# Reshaping an antibody interface against a DUF5678 protein

The surface this antibody covers has two neighbouring parts. One is a loop bearing a glutamate and a tryptophan, which runs into a helix faced with small serines and alanines. The other is a hydrophobic strand of phenylalanines and leucine, with the loops that flank it. Both belong to a bacterial DUF5678 domain-containing protein, and the binder is an Fv, a pair of heavy and light variable domains. All structures and binding outcomes here are computed rather than measured.

Target sequence: MTSSTTASEWTSADSARAQQIWDEYLRSHDVSQQQGQAVGIDPVTGHVWFGRTALDIRKQMQAAGDAVPLFFLRVGQDHYLRKGGRR

Starting antibody: VH: QVQLVQSGAEVKKPGSSVKVSCKASGGSSDNVLIHWVRQAPGQGLEYLGYIIPDQDYSNYNEKFKGRVTITADKSTSTAYMELSSLRSEDTAVYYCARIPNMFSMEGLAYWGQGTMVTVSS VL: DVVMTQSPLSLPVTLGQPASISCRSSQSLVFDGTNTFLYWFQQRPGQSPRRLIYKASNRASGVPDRFSGSGSGTDFTLKISRVEAEDVGVYYCMQDMHAPPTFGQGTKLEIK

This is the structural model for those sequences.
């Protein structure tokens, strides 16, 4: 089991931070090669992870010694975000 | 729409444990956070903690350090909250609640019906 | 933890009259100047809480337009423009800006 820092409870501030990180990532990176992939975003460090599934990303994080919760979405599913509770 | 159905009322002795279930139906299973909140008789709402089943990650309010465990079974869409070393002041209605998803900043949109836990000697 | 203070704690109102509930937080609930993580819930007798207002001023789906929320920073208000019998219950504010999320102590609305 990888060591983790005890995280505080997830709040709307964490979701908002993660969305800002993703918006900035999209402004500075071409993600066309990752279309349809899962994206995990760490709202504390700003790290952006890619994988086929949330589980795959979790495995990458565990291998890197990171165990914090992530904000997950899929590349190219901006309408999913809007349908799921954001515009 | 999402519906959250909780297990039935329980009467417990001090020092024992209780495990409350919360079964979800409807809605997306991706990026789900299941929160647990309680309400003592005649009192307000108090946050216990949460679980993100997709990530096998849970975290708890420090007030309940060492006494609360929150787990989930994705195959049955069910979250569980277990409170140990029960005291009379743990008598409360326990709720599970859920935001629409982690992307949403719309707050706790979906609530279970509540589970009354009575701790009496 | 952020302390949420509601006023009044008991609010008897005549049917058809307006009602106003105050909520004050011990810390600012503003995230970035446009997102304020303050929420209002209604709990009718014997029922689970129901979300009324999110992000200080946004009415949740299915909530009548006689309910409105306002305020910023640390001072917030829930208003009911014309109280109906179905509005009886306890109203809670909640902050979701600072961990852990915390609730006000509740305001019990009763019909005189």
């Amino acid at each position: 089991m990888t060591s983790s820092t005890t995280a505080s409870e997830w709040t709307s501030a964490d979701s908002a931070r993660a969305q800002q990180i993703w918006d900035e990532y999209l402004r500075s990176h071409d993600v066309s090669q990752q279309q349809g992939q899962a994206v995990g975003i760490d709202p504390v460090t700003g790290h952006v992870w890619f994988g086929r599934t949330a589980l795959d990303i979790r495995k990458q994080m565990q291998a890197a010694g990171d165990a914090v919760p992530l904000f997950f979405l899929r590349v190219g599913q901006d309408h999913y975000l809007r349908k799921g509770g954001r515009r | 729409q999402v519906q959250l159905v909780q297990s039935g009322a329980e009467v417990k002795k001090p020092g024992s444990s209780v495990k409350v279930s919360c079964k979800a139906s409807g809605g997306s299973s991706d990026n789900v956070l299941i929160h647990w909140v309680r309400q003592a008789p005649g009192q307000g709402l108090e946050y216990l903690g949460y679980i993100i089943p997709d990530q096998d990650y849970s975290n708890y309010n420090e007030k309940f350090k060492g006494r609360v465990t929150i787990t989930a079974d994705k195959s049955t869409s069910t979250a569980y909250m277990e409170l140990s070393s029960l005291r009379s002041e743990d008598t409360a209605v326990y709720y599970c609640a859920r935001i629409p998803n982690m992307f949403s900043m719309e707050g706790l949109a979906y609530w279970g019906q509540g589970t009354m836990v009575t701790v009496s000697s | 933890d952020v302390v949420m203070t509601q006023s009044p704690l008991s609010l008897p109102v005549t049917l058809g009259q307006p009602a106003s509930i105050s909520c004050r937080s011990s810390q600012s609930l503003v995230f970035d100047g446009t997102n304020t993580f303050l929420y209002w819930f209604q709990q009718r007798p014997g029922q689970s809480p129901r979300r009324l207002i999110y992000k200080a001023s946004n009415r949740a789906s299915g909530v009548p337009d006689r309910f409105s929320g306002s305020g910023s920073g640390t001072d917030f208000t829930l208003k009911i423009s014309r109280v109906e019998a179905e509005d009886v219950g306890v109203y809670y504010c909640m902050q979701d800006m600072h961990a852990p999320p915390t609730f006000g102590q509740g305001t019990k609305l009763e019909i005189k």

Antibody residues carry H: for the heavy chain or L: for the light chain, while target residues have no prefix. Numbering is sequential along each chain and follows no antibody scheme. Each candidate is built from and compared with the reference, the best design so far, which at first is the starting antibody.

## Candidate 1: H:Met102Val and L:Pro100Arg

H:Met102, in CDR-H3, lies against Trp10 and Phe71 and hydrogen-bonds to Ser15 through its backbone. L:Pro100, in CDR-L3, only grazes Glu9. With valine and arginine in their places, predicted binding is weaker.

Valine keeps the same partners and the arginine backbone bonds to Glu9, but H:Tyr50 and H:Asn61 lose Glu9, and H:Gln55 no longer rests against Arg58. A short, branched valine may fit the aromatic pair less well, though either substitution could be responsible.

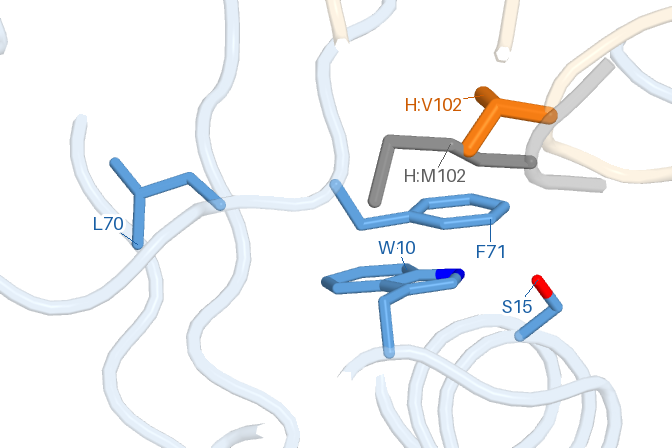
H:Met102Val beside Trp10, Ser15, Leu70 and Phe71, with the old side chain gray, the new one orange and target residues blue. Each close-up shows one of several predicted models, with close polar atoms joined by dashes; a bond that most other predictions lack is treated as absent in the text.

## Candidate 2: H:Ser28Phe and L:Tyr39Arg

H:Ser28 in CDR-H1 has no lasting contact with the target, while L:Tyr39 in CDR-L1 hydrogen-bonds to Ser12. Changing them to phenylalanine and arginine leaves the prediction about level, and neither is kept.

Arginine preserves the bond to Ser12, and phenylalanine finds no partner, which may explain the tie. Nearby, H:Met105 trades Ser12 for Ser15, and H:Phe103 loses its backbone bond to Gln19.

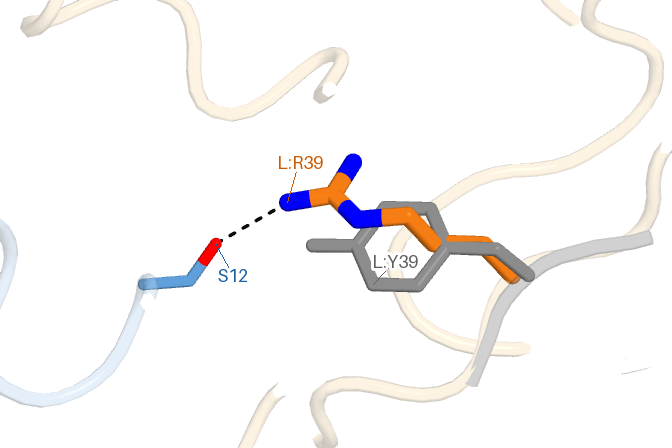
L:Tyr39Arg shown with target Ser12.

## Candidate 3: L:Ala99His

Histidine replaces a CDR-L3 alanine that sits against Glu9. The predicted effect is roughly neutral, so the reference stays.

Histidine still touches Glu9, but the antibody settles differently: H:Tyr50 and H:Asn61 let go of Glu9, and H:Gln55 loses its packing against Leu70. The larger ring seems to be accommodated without adding anything.

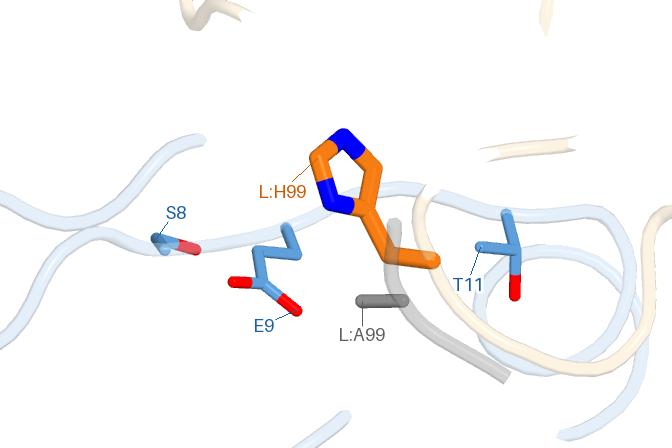
L:Ala99His near Ser8, Glu9 and Thr11.

## Candidate 4: H:Ser104Ile

H:Ser104 in CDR-H3 just brushes Ser15. With isoleucine there, the candidate comes out ahead in the prediction and becomes the reference.

The isoleucine itself makes no consistent target contact. Its neighbour H:Met105 gains Ser15, while H:Asn31 loses Phe72, H:Gln55 its packing against Arg58, and L:Asp32 its bond to Gln20. These contacts do not explain the gain, though a branched side chain might favor a useful loop shape.

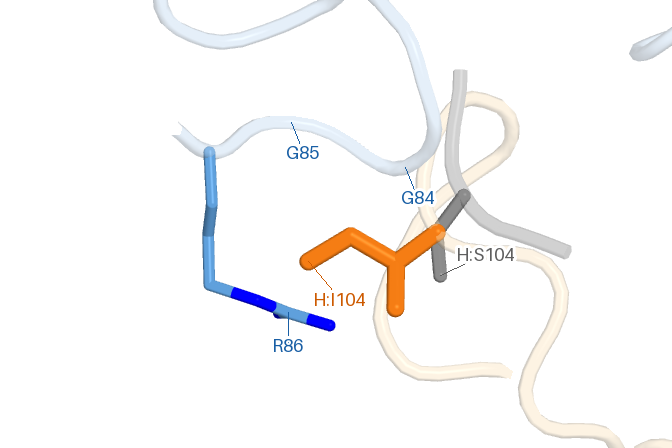
H:Ser104Ile with Gly84, Gly85 and Arg86 of the target.

## Candidate 5: H:His35Ile and H:Met105Thr

H:His35 in CDR-H1, at the fringe of Trp10, becomes isoleucine. H:Met105 in CDR-H3, which spans Ser12, Ser15 and Ala16, becomes threonine. The modelled interface deteriorates, and both are dropped.

H:Ile35 has no stable partner, and threonine reaches only Ser12. Small helix residues leave a shallow surface that a larger nonpolar side chain can cover, so lost coverage is a plausible cause, although H:His35Ile may contribute.

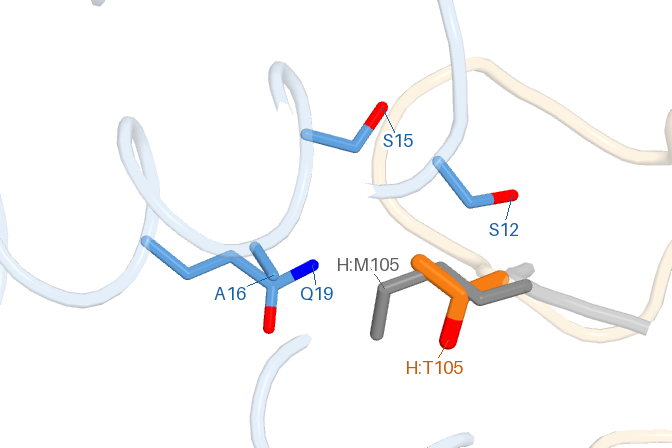
H:Met105Thr beside Ser12, Ser15, Ala16 and Gln19.

## Candidate 6: H:Gln55Val and H:Met102Ile

In the reference, H:Gln55 of CDR-H2 touches Leu70 and Phe72, bonds to the Leu70 backbone, and bonds to Arg58 through its own backbone. It becomes valine, while H:Met102, against Trp10 and Phe71, becomes isoleucine. This candidate is expected to be a much weaker binder.

Valine contacts Ala54 and Phe72 and retains the Arg58 bond, but has no amide to offer Leu70. Isoleucine loses Trp10, the antibody moves, and H:Phe103 loses its bond to Gln19. Both substitutions plausibly cost something.

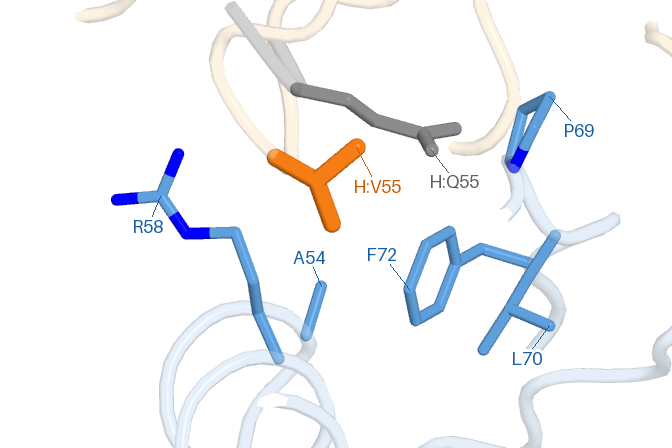
H:Gln55Val among Ala54, Arg58, Pro69, Leu70 and Phe72.

## Candidate 7: H:Phe103Thr and L:Pro101Arg

H:Phe103 in CDR-H3 leans on Gln19, Phe71 and Leu73, with a backbone bond to Gln19. L:Pro101 in CDR-L3 meets Glu9 and Thr11. Substituting threonine and arginine leaves predicted binding essentially unchanged, and the reference stands.

Threonine retains only Phe71, whereas arginine forms a salt bridge with Glu9 and bonds to the Trp10 backbone. A polar gain may be offsetting a loss of packing.

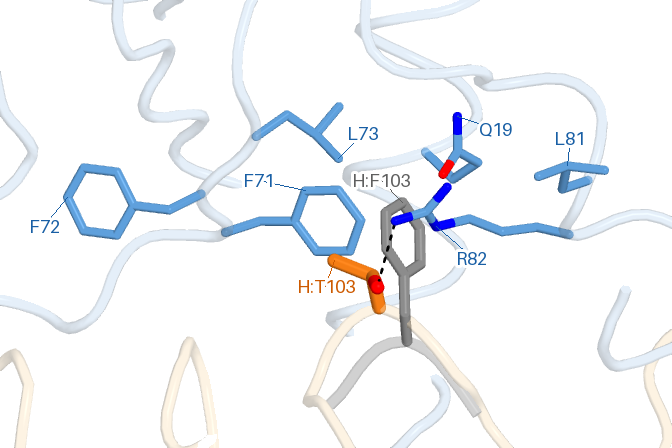
H:Phe103Thr with Gln19, Phe71, Phe72, Leu73, Leu81 and Arg82.

## Candidate 8: L:Phe37Leu

The ring of L:Phe37 in CDR-L1 covers Ser12, Ala13 and Ala16. With leucine instead, the design falls far behind in the prediction.

Leucine holds Ser12 and Ala13 but misses Ala16. H:Met105 also loses Ser15, and a restored bond from L:Asp32 to Gln20 does not compensate. Hydrophobicity alone appears insufficient here, probably because a broad, flat ring better matches this helix face.

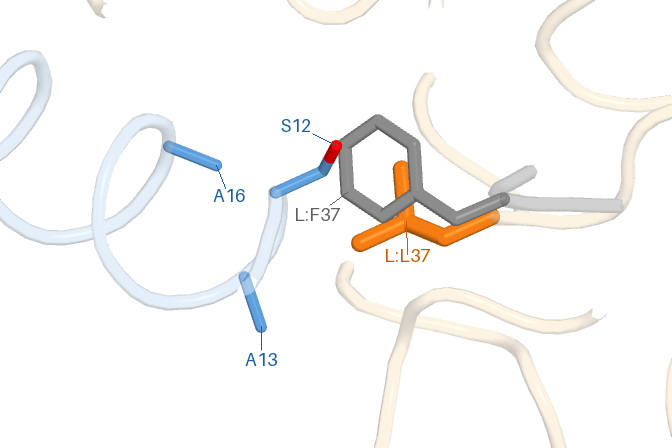
L:Phe37Leu next to Ser12, Ala13 and Ala16.

## Candidate 9: L:Asp96Ser

L:Asp96 in CDR-L3 nestles against Ser12 at the start of the helix, hydrogen-bonding through both backbone and side chain. The predicted effect of shortening it to serine is strongly negative.

Serine keeps those bonds but loses the close packing. The antibody repositions, with H:Asn31 regaining Phe72 and L:Asp32 regaining Gln20. A carboxylate generally suits the exposed amides at a helix's beginning, so charge as well as fit may matter.

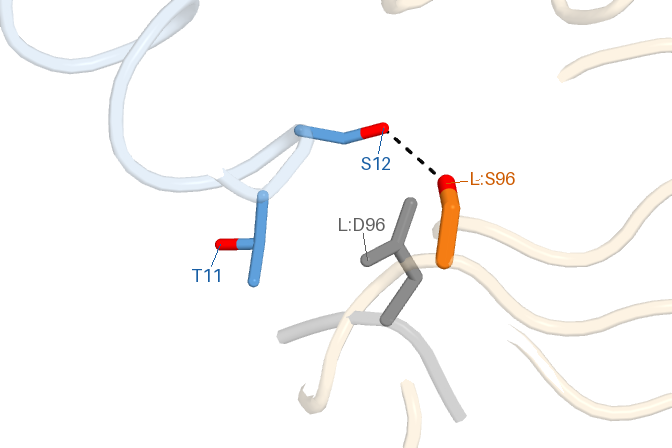
L:Asp96Ser alongside Thr11 and Ser12.

## Candidate 10: H:Met102Phe

The methionine against Trp10 and Phe71 now changes alone, to phenylalanine. Predicted binding is weaker, so methionine stays.

Both aromatic contacts and the backbone bond to Ser15 persist, so the contacts offer no explanation. Together with the valine and isoleucine candidates, the result suggests that a flexible, unbranched chain fits here better than a branched one or a ring.

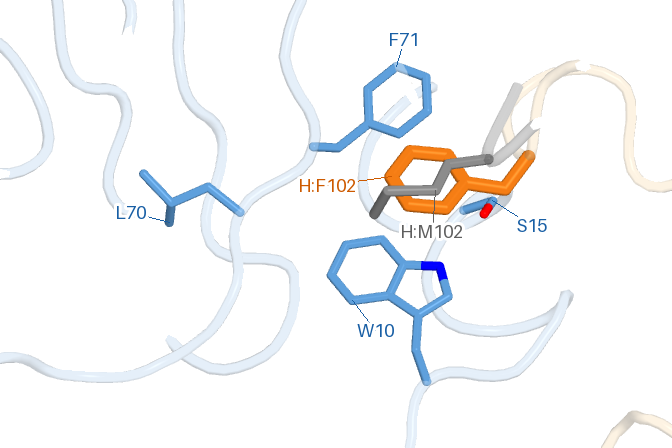
H:Met102Phe with Trp10, Ser15, Leu70 and Phe71.

## Candidate 11: H:Phe103Met and L:Phe31Gln

Methionine replaces H:Phe103 beside Gln19, Phe71 and Leu73. Glutamine replaces L:Phe31 of CDR-L1, which lies along Ala13, Ala16, Arg17 and Gln20. The modelled interface deteriorates sharply.

Methionine keeps Phe71 and Leu73 and exchanges Gln19 for Gln77 and His79, while H:Asp54 gains a backbone bond to Arg58. Glutamine touches only Ala13, bonding to its backbone. Uncovering the helix looks the likelier cost, but the substitutions are not tested separately.

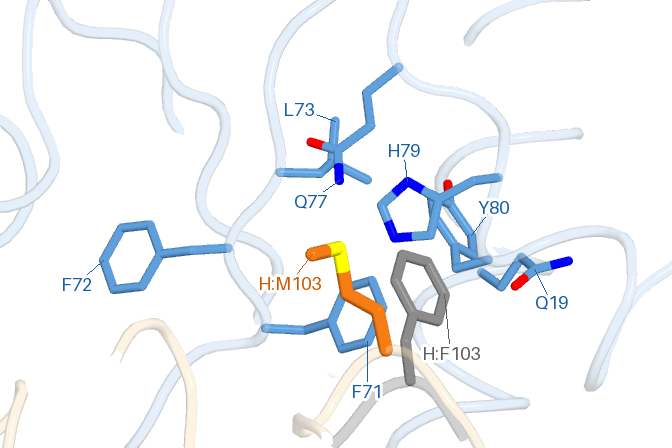
H:Phe103Met amid Gln19, Phe71, Phe72, Leu73, Gln77, His79 and Tyr80.

## Candidate 12: L:Phe37Gln

The ring over Ser12, Ala13 and Ala16 gives way to a polar glutamine. The result is expected to be a far weaker binder and is set aside.

The antibody cannot be placed reliably on the target, so no new contacts can be described. Since leucine also fares badly, both the shape and the nonpolar surface of phenylalanine probably count.

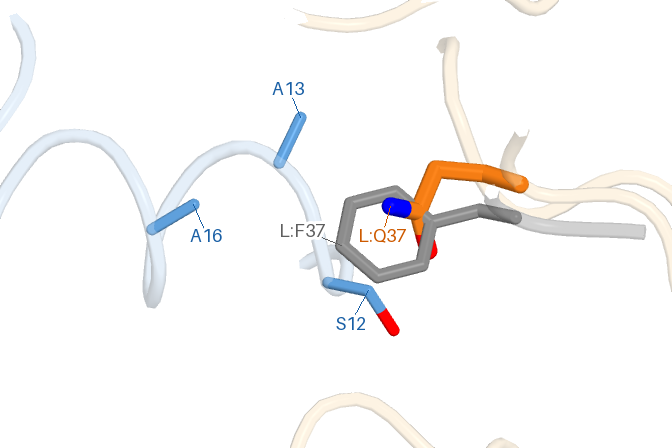
L:Phe37Gln with Ser12, Ala13 and Ala16.

## Candidate 13: H:Pro100Val and H:Phe103Tyr

Both substitutions fall in CDR-H3. H:Pro100, which has no regular target partner, becomes valine, and H:Phe103, against Gln19, Phe71 and Leu73, becomes tyrosine. Predicted binding is stronger, and the pair joins H:Ser104Ile in the reference.

Tyrosine gives up Gln19 and Leu73, keeps Phe71, and hydrogen-bonds to the Phe72 backbone. Its hydroxyl may anchor the ring to the strand. Valine stays off the target but could alter the loop's flexibility, so the credit cannot be divided.

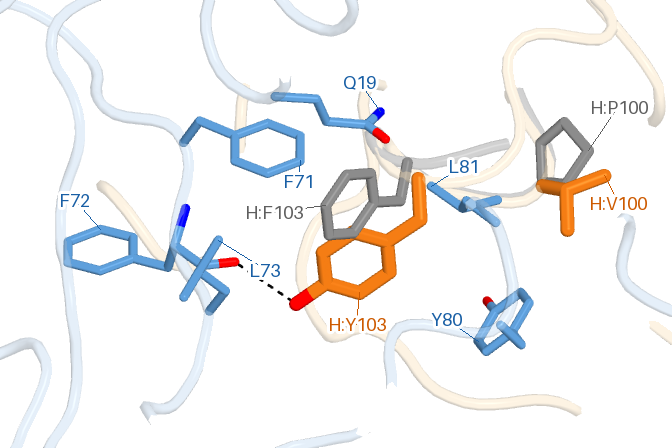
H:Phe103Tyr and H:Pro100Val with Gln19, Phe71, Phe72, Leu73, Tyr80 and Leu81.

## Candidate 14: L:Met97Val

L:Met97 in CDR-L3 rests against Ala13. The valine version comes out behind in the prediction and is not kept.

Valine loses Ala13 and makes a backbone bond to Thr11. Bonds also appear from H:Tyr57 to Ser8 and from L:Asp32 to Gln20, but H:Asn61 loses Glu9 and L:Phe31 loses Gln20. Methionine's reach onto the helix may be worth more than the added hydrogen bonds.

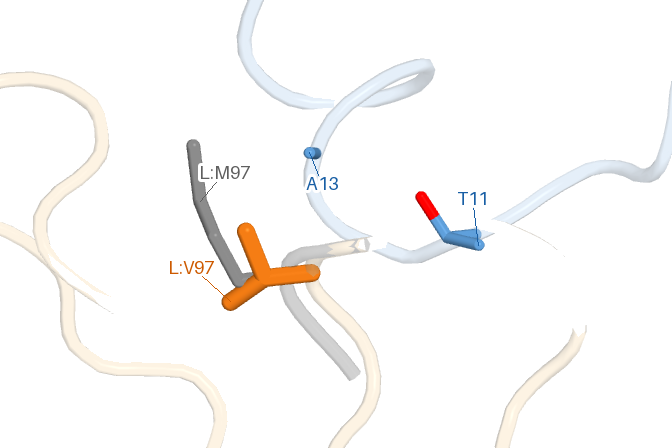
L:Met97Val near Thr11 and Ala13.

## Candidate 15: H:Asn101Tyr and H:Tyr103Gly

In CDR-H3, H:Asn101, with no persistent target contact, becomes tyrosine. H:Tyr103, which touches Phe71 and bonds to the Phe72 backbone, becomes glycine. Predicted binding is much weaker, and the reference holds.

The new tyrosine meets Trp10 and Phe71 and bonds to the Leu70 backbone, while glycine disengages. In the rearranged complex, H:Asn31 gains Phe72, and H:Met102 leaves Trp10 and Ser15 for Leu73. The new ring may displace methionine, and glycine may loosen the loop as well as removing an anchor.

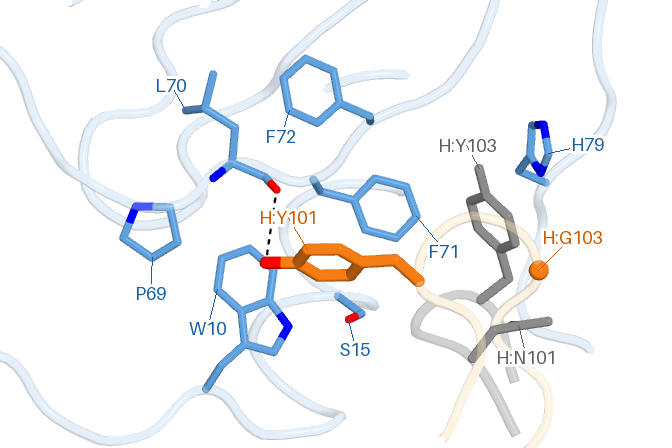
H:Tyr103Gly and H:Asn101Tyr with Trp10, Ser15, Pro69, Leu70, Phe71, Phe72 and His79.

## Candidate 16: H:Met105Ile and L:Pro101Ile

Isoleucine replaces both H:Met105, over Ser12, Ser15 and Ala16, and L:Pro101, which now touches Thr11. The modelled interface improves, and both are carried forward.

H:Ile105 covers the same helix residues, unlike the earlier threonine, while L:Ile101 has no lasting contact. L:Asp32 bonds to Gln20, and L:Asp96 swaps packing against Thr11 for a backbone bond to it. L:Asp96 also loses a bond to the Ser12 backbone, and H:Met102 its bond to Ser15. A stiffer nonpolar cover for the helix may help, but these mixed changes single out neither substitution.

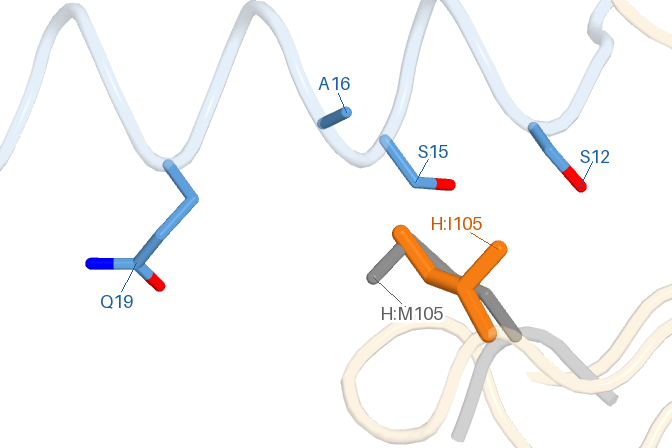
H:Met105Ile beside Ser12, Ser15, Ala16 and Gln19.

## The resulting antibody

Candidate 16 is the best design overall and is expected to be a much stronger binder than the start. It carries H:Pro100Val, H:Phe103Tyr, H:Ser104Ile, H:Met105Ile and L:Pro101Ile.

Final antibody: VH: QVQLVQSGAEVKKPGSSVKVSCKASGGSSDNVLIHWVRQAPGQGLEYLGYIIPDQDYSNYNEKFKGRVTITADKSTSTAYMELSSLRSEDTAVYYCARIVNMYIIEGLAYWGQGTMVTVSS VL: DVVMTQSPLSLPVTLGQPASISCRSSQSLVFDGTNTFLYWFQQRPGQSPRRLIYKASNRASGVPDRFSGSGSGTDFTLKISRVEAEDVGVYYCMQDMHAPITFGQGTKLEIK

Its interface is predicted with confidence. H:Tyr103 now lies against Phe71, Phe72, His79 and Tyr80, and H:Ile104 touches Arg82, which forms a salt bridge with H:Glu106.

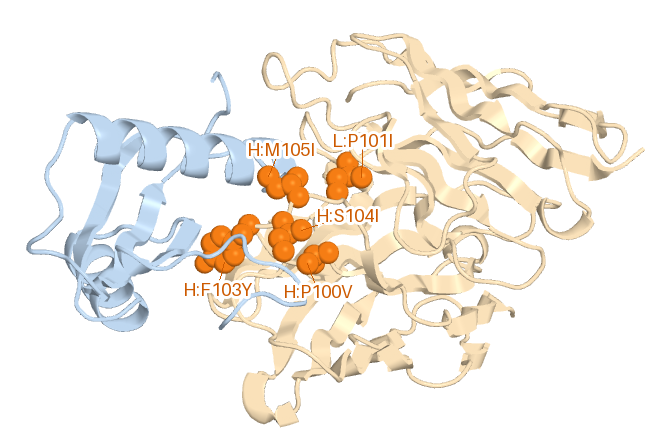
The whole final complex, with the target pale blue, the antibody pale orange and side chains that differ from the start as orange spheres.

## What this target wants from a binder

On the helix, the predictions favor broad nonpolar cover. The clearest evidence is for phenylalanine at L:37, followed by methionine at L:97. Paired substitutions also point to phenylalanine at L:31 and isoleucine or methionine at H:105. Where the helix begins, at Ser12, aspartate at L:96 is strongly preferred to serine.

Against Trp10 and Phe71, the predictions favor a flexible methionine at H:102. Along the strand, they lean toward side chains that combine packing with a hydrogen bond to the target backbone, namely H:Tyr103 and H:Gln55, though neither is tested alone. Isoleucine is favored over serine at H:104, for reasons that remain unclear.

The changes to avoid, by these predictions, are shrinking the side chains over the helix or making them polar, putting a branched or aromatic residue at H:102, and moving the tyrosine from H:103 to H:101 with glycine left behind. New hydrogen bonds elsewhere seldom make up for lost packing on this surface.